A histidine in a loop near the N terminus is the most distinctive residue of this site on bacterial dTDP-4-dehydrorhamnose 3,5-epimerase. Its ring can both form hydrogen bonds and pack against other side chains, and it lies in a stretch of largely nonpolar residues. The binder was an 86-residue minibinder with four helices. All structures were computer models, and all binding effects were predicted from them, not measured.

Target sequence: MIVSAPHIADVFFKPLSQHADSRGWLVEIYREDELADSLHPVMAYVSQTLPGVARGPHEHVDQTDLFAFMGPGDFELVLWDARPNSPTHKVQTRTICGQTNPCAVSIPPGVVHAYRNVSDVPGWVFNAPNRLYAGKGKQEPVDEIRHEQSADSPYQLTQLSPNIKGSI

Starting binder: DEELEEAMEELADEFEEEAQKIYDKYAEKAKAGGQGINILFSEEFNKELNALADKYEERAEEKGGAEAFKRLMYAVLNNLYQKFLN

Structure prediction before any mutation:
């Protein structure tokens, strides 16, 4: 069994090693032999998020995300375990990921996630999910539950627990 | 089953004592190296913590309490994580 800090069941944080020299750096994001077969990526994308801007909160019914935060920029990643039968149901975590803490994180269905660029430069986030967006040929419904459109949602970046950085 | 629940709580208490030692060890390393919370993302911390978790989950499984123990284990881990942040 694999546990990682911060501790949400089935969420796996992996530090990313930057291999640097005079030309720059590279990072190995994942290897096939380090992921369970069901988690193997089937597509990938990169997004750019401007300083102070957030994406999410949202979750998936069937999709596992493999996010990588390696810079530029730093993001506050917030996770909420919304799975009613999880041993970590209702746990909320906050992690700084990006240039200052390069990491990859596997986020299973039912874990709500959001990230905000907390740096002063545009930031990049890579994702390699195990399901195709909108299915083959983009002919299927999108597997995404968006929470940012509900004012009464318990999953809000503006209503985090006290001790914003030390909250469960 | 009250007897099983009590056995799992005792096992979780043992786990907590050992997990606390791991967290204390890495708090000292972070202090010595000028690192903060980032030390909890290190390969060595993760290897030690997972070795401990695997040992105790196996013991819980042998007693038929793996699911109950897993919930207690995560409660312990989150408490230790919060103490580390404070």
């Amino acid at each position: 069994m694999i546990v990682s800090a911060p501790h949400i069941a089935d969420v796996f944080f992996k530090p990313l090693s930057q291999h640097a020299d005079s030309r720059g750096w590279l990072v190995e994001i994942y290897r096939e032999d380090e992921l369970a077969d069901s988690l193997h990526p089937v597509m990938a994308y990169v997004s750019q998020t401007l300083p102070g801007v957030a994406r999410g909160p949202h979750e998936h019914v069937d999709q596992t995300d493999l996010f990588a935060f390696m810079g530029p920029g730093d993001f506050e990643l917030v996770l909420w375990d919304a799975r009613p039968n999880s041993p970590t149901h209702k746990v909320q975590t906050r992690t700084i990921c990006g240039q200052t803490n390069p990491c990859a994180v596997s986020i299973p269905p039912g874990v709500v996630h959001a990230y905000r660029n907390v740096s002063d430069v545009p930031g990049w986030v890579f994702n390699a999910p195990n399901r195709l967006y909108a299915g083959k040929g983009k002919q299927e419904p999108v597997d995404e539950i968006r929470h940012e459109q509900s004012a009464d949602s318990p999953y809000q970046l503006t209503q985090l627990s006290p001790n914003i950085k030390g909250s469960i | 089953d009250e007897e099983l629940e009590e056995a799992m709580e005792e096992l979780a208490d043992e786990f907590e004592e050992e997990a606390q030692k791991i967290y204390d060890k890495y708090a000292e390393k972070a202090k010595a190296g000028g690192q903060g919370i980032n030390i909890l993302f290190s390969e060595e911390f993760n290897k030690e913590l997972n070795a401990l978790a695997d040992k105790y989950e196996e013991r819980a499984e042998e007693k038929g309490g793996a699911e109950a123990f897993k919930r207690l284990m995560y409660a312990v881990l989150n408490n230790l994580y919060q103490k580390f942040l404070n």

In the starting model, binder helices 3 and 4 lay along the target's N-terminal segment, where Y23 of helix 1 also reached the histidine, H7. Helix 2 extended to target T95 and N101. Each design was made from the current lead, initially this starting binder, and compared with it.

The A53F/N78T changes seemed to hurt predicted binding badly. Binder A53, in helix 3, had only grazed target V3, while N78, in helix 4, had packed against target H7 and hydrogen-bonded to its backbone. The variant could not be placed on the target with confidence. Phenylalanine may have been too bulky, or threonine too short to reach the backbone, but the two effects could not be separated.

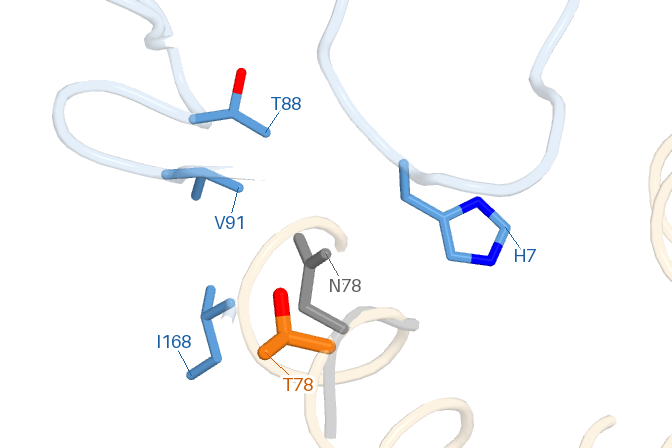
N78T laid onto the earlier pose near target H7, T88 and V91, with the old side chain gray, the new one orange and target residues blue. Throughout, dashed lines are the polar contacts of just the one model drawn; a bond that most other predictions lack is treated as absent in the text.

Carrying M73L/Y74H, the binder was predicted to interact far more weakly than the current lead. In helix 4, M73 had rested on target M1, and Y74 had spanned target M1, V3, H7, A9, P87 and T88. No reliable pose emerged. A smaller, more polar histidine would plausibly cover this largely nonpolar patch less well, although the branched leucine could also have contributed.

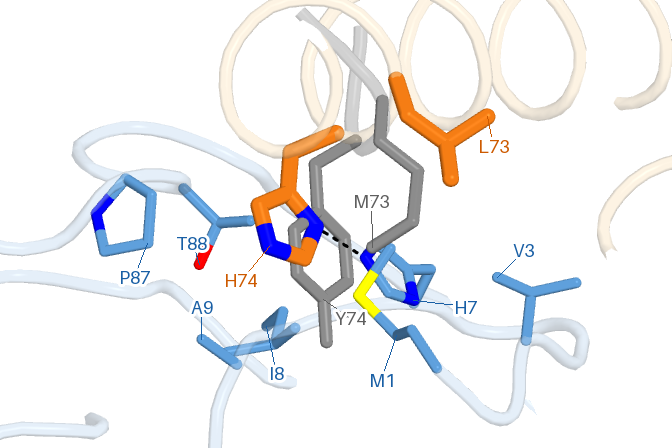
M73L/Y74H beside target M1, V3, H7, A9, P87 and T88.

Against the target, I37T/N38K made for a better predicted binder. In helix 2, I37 had made no steady contact, and T37 merely brushed target I168. Binder N38 had packed on target N101; K38 kept that contact and added a hydrogen bond to the backbone of target T100. Binder A53 also settled against target V3. Lysine's long reach to a backbone carbonyl offered a likely explanation, but neither change was tested alone. Both were carried forward in the new lead.

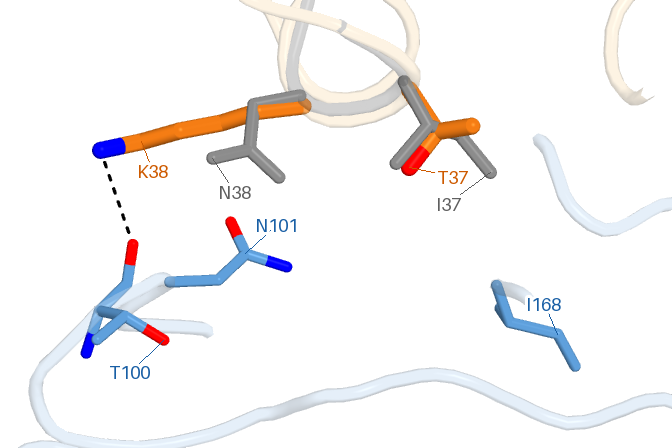
I37T/N38K with target T100, N101 and I168.

Under K63L, the modelled interface became stronger. Neither lysine nor leucine at this position in binder helix 3 touched the target steadily, so contacts did not explain the gain. Leucine may have improved packing within the binder itself. The change was kept, and the current lead now carried I37T/N38K/K63L.

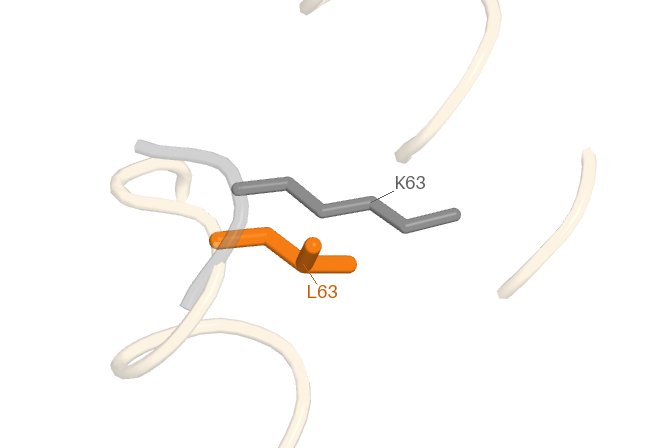
K63L, with no target residue close enough to be drawn.

Set against the current lead, the A68E variant was predicted to bind more weakly. Position 68, in binder helix 4, had no steady target contact before or after, but nearby binder R71 lost its packing on target P87. The new glutamate, about a helical turn away, may have drawn the arginine toward itself and away from the target.

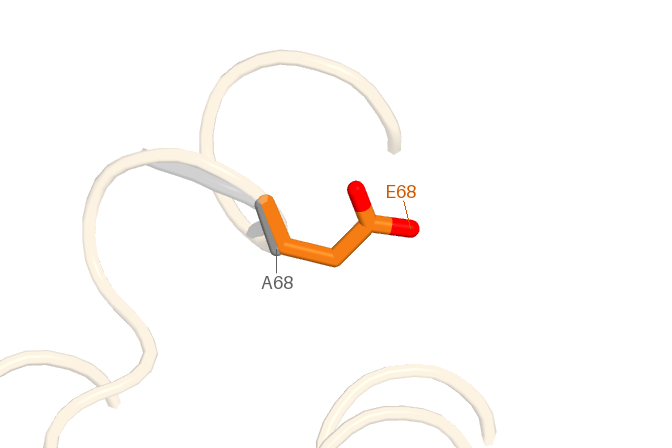
A68E, with no target residue within drawing range.

The D54K/E67A changes seemed to do little to predicted binding. In the current lead, D54 of helix 3 only skimmed target I2, and K54 did the same despite its opposite charge. Position 67, in helix 4, made no steady target contact as either glutamate or alanine. An even result for a pair does not show that each change is harmless, and neither was adopted.

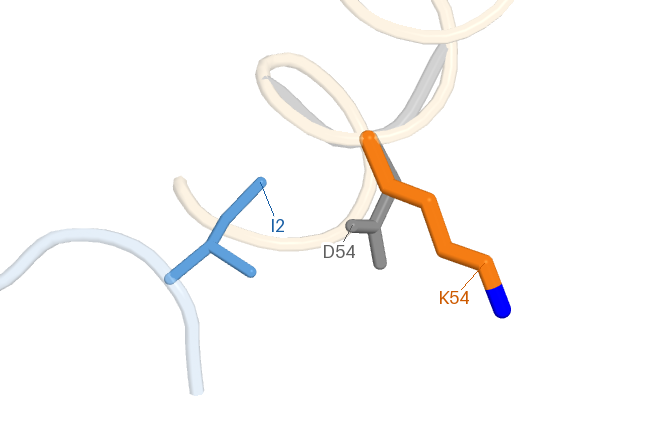
D54K next to target I2.

With I39G/Y74A, the computed interaction fell far below that of the current lead. Binder I39, in helix 2, had no lasting target contact. Binder Y74, however, had hydrogen-bonded to the backbone of target I2 and packed on target V3, H7, I8, A9, P87 and T88. The variant had no dependable pose. Alanine removed both ring and hydroxyl, which, together with the earlier histidine variant, suggested a need for a large aromatic side chain. That remained an inference, since glycine could also have loosened helix 2.

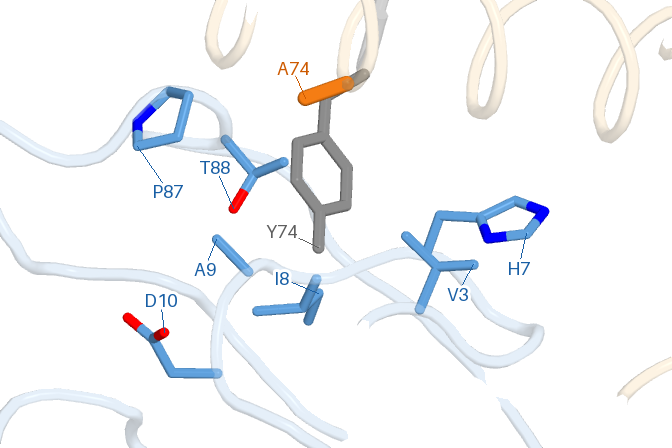
Y74A laid onto the earlier pose among target V3, H7, I8, A9, P87 and T88.

L40K made for a much worse predicted binder. The leucine, in binder helix 2, had packed on target A5, and with lysine the complex could not be modelled confidently. An alanine methyl group offers nothing to offset a positive charge, so this small contact probably needed a nonpolar partner.

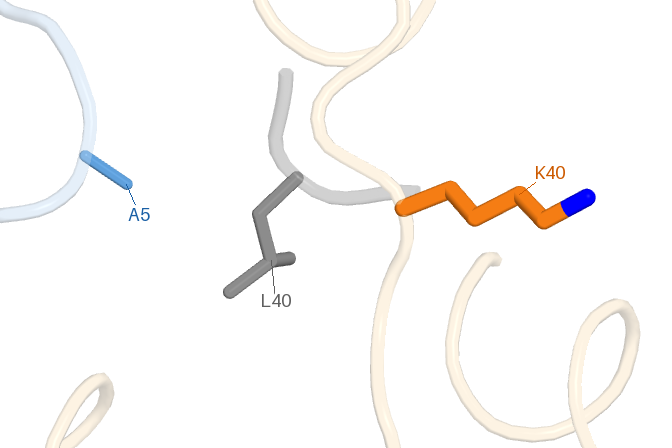
L40K laid onto the earlier pose beside target A5.

Under E67A alone, the predicted interface became far weaker. Binder position 67 again made no steady target contact, and the only difference noted was that binder N78 gained packing on target H7, which did not account for the loss. The same change had made little difference alongside D54K. The lysine may have compensated somehow, or the prediction may have been unusually sensitive here.

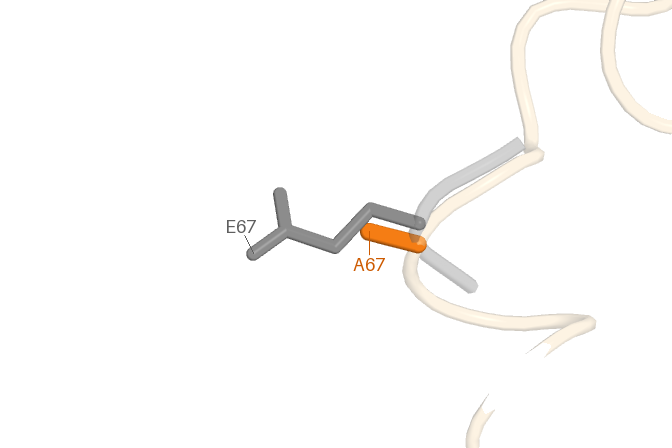
E67A, with no target residue near enough to appear.

Compared with the current lead, the F41L/N50L variant was expected to bind far less tightly. Binder F41, in helix 2, had packed on target P6, F13 and T95. Binder N50, in helix 3, had lain against target M1 and hydrogen-bonded to the backbone of target I2 and V3. No convincing pose was found. Leucine lacks both the flat ring of phenylalanine and the hydrogen-bonding amide of asparagine, so either loss could have been responsible.

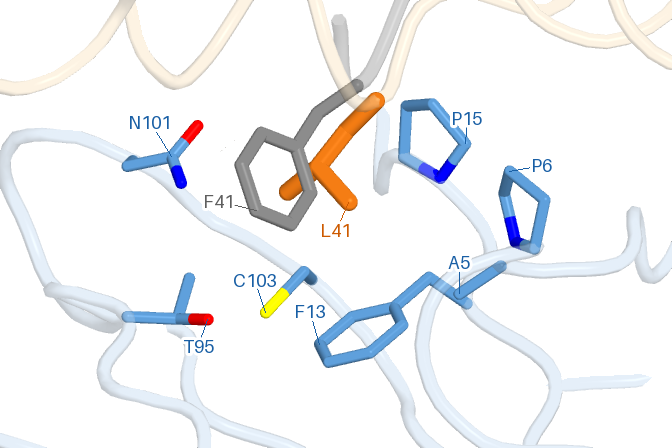
F41L with target P6, F13, P15 and T95.

The D54E/L77F changes appeared to do serious harm to predicted binding. Binder D54 had scarcely reached target I2, whereas L77, in helix 4, had fitted against target V3 and H7. The variant's placement was uncertain. Crowding by the larger phenylalanine seemed the likelier cause, given how little position 54 touched, but neither change was isolated.

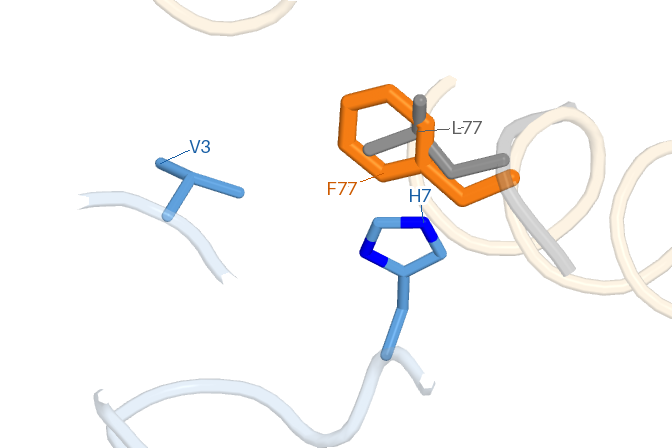
L77F beside target V3 and H7.

Carrying N50R, the binder formed a much weaker predicted interaction than the current lead. The asparagine's contacts with target M1, I2 and V3 gave way to a model with no trustworthy pose. Arginine can donate hydrogen bonds, but it is long, charged and unable to accept them. A short amide, which both donates and accepts, probably matched the exposed target backbone better than either arginine or the leucine tried earlier.

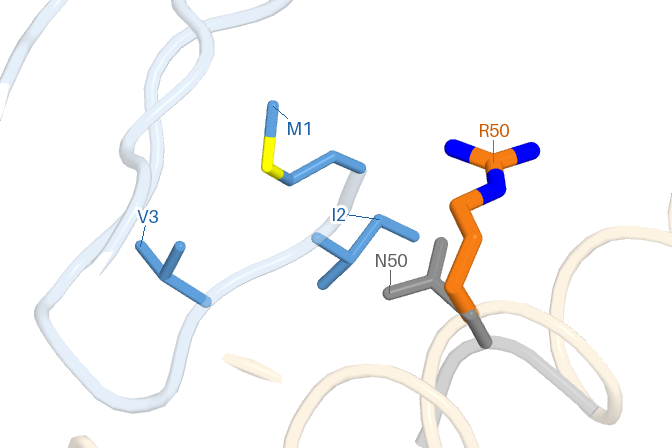
N50R with target M1, I2 and V3.

Against the target, L49K gave a far poorer predicted binder. The leucine, in binder helix 3, had packed on target V3. The variant adopted a different pose, in which K49 hydrogen-bonded to the backbone of target S86 and packed on target P87. A charge was presumably unwelcome against the valine, and a new hydrogen bond elsewhere did not make up for losing the original arrangement.

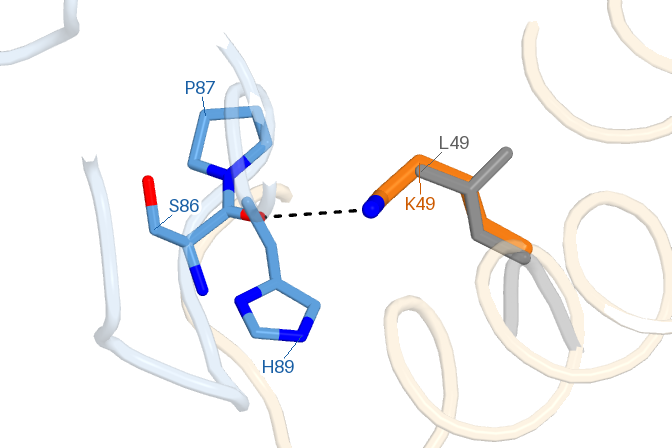
L49K near target S86, P87 and H89, with the old binder laid onto the new pose.

Under Y81R, the modelled interface weakened sharply. The tyrosine, in binder helix 4, had covered target A5, P6 and H7, and the arginine variant could not be positioned reliably. Aromatic rings pack well against proline and histidine, and a flexible, charged side chain was probably a poor substitute on that surface.

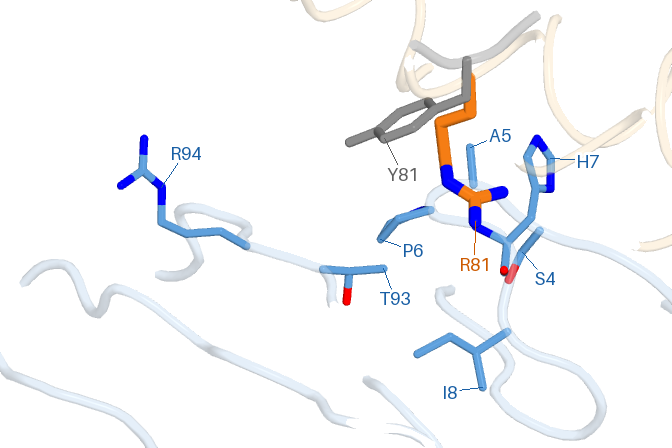
Y81R laid onto the earlier pose near target A5, P6 and H7.

Relative to the current lead, the Y23G variant was predicted to bind far more weakly. Binder Y23 had reached from helix 1 to hydrogen-bond with target H7, and without it no pose was well supported. Glycine removed that bond, but it also favors helices poorly and leaves a gap where the ring had been, so the binder's own fold may have suffered too.

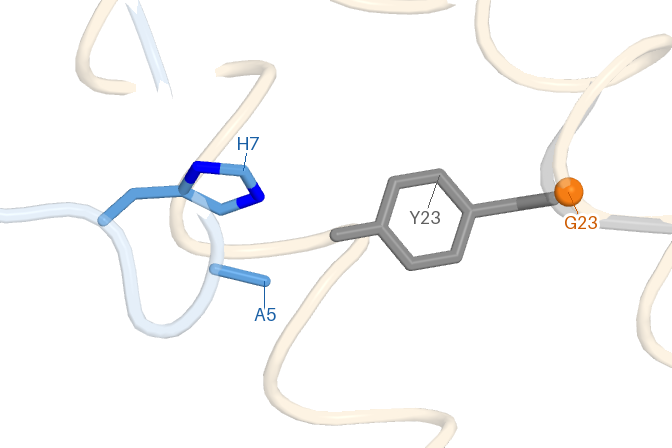
Y23G laid onto the earlier pose near target A5 and H7.

The L85I change seemed to leave predicted binding about where it was. Neither side chain, near the end of binder helix 4, held a steady contact with the target. Exchanging similar nonpolar residues outside the interface was apparently tolerated, and the current lead stayed as it was.

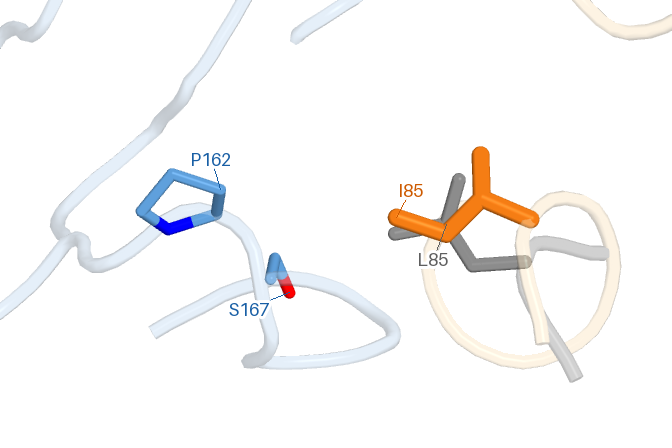
L85I with target P162 and S167.

The best design overall carried I37T/N38K/K63L. It was predicted to bind far better than the starting binder, and its interface was modelled with confidence.

Final binder: DEELEEAMEELADEFEEEAQKIYDKYAEKAKAGGQGTKILFSEEFNKELNALADKYEERAEELGGAEAFKRLMYAVLNNLYQKFLN

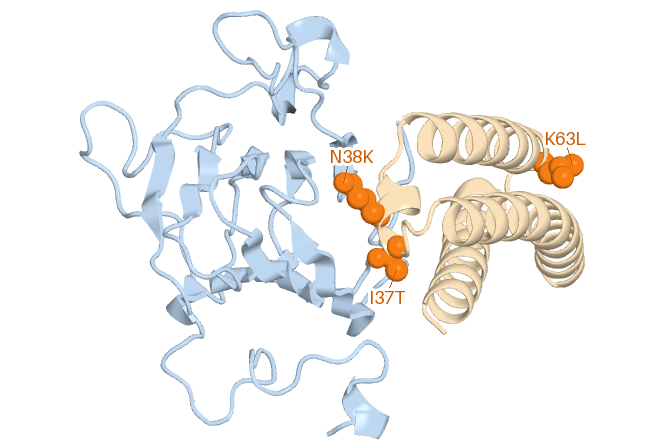
The final complex, with the target pale blue, the binder pale orange and the side chains at I37T/N38K/K63L as orange spheres.

The predictions favored a binder that covered the target's N-terminal segment with uncharged side chains and satisfied its backbone. Around target H7, that meant tyrosines at binder positions 23 and 81, with leucine at 40 against target A5 and at 49 against target V3. A short amide at binder position 50 suited the backbone of target I2 and V3. Binder F41, A53, Y74, L77 and N78 also carried the interface, supplying two aromatic rings, two snug aliphatic side chains and another backbone-binding amide, although each was changed only as part of a pair.

The predicted gains came from the periphery and beyond: T37 together with a lysine at binder position 38 that reached the backbone of target T100, and a leucine at 63 with no steady target contact. The models argued against charges at binder positions 40, 49, 50 and 81, against shrinking the aromatic residues, and, less certainly, against added bulk at 53 or 77. They also disfavored A68E and E67A alone, so even a position that did not touch the target was not always free to vary.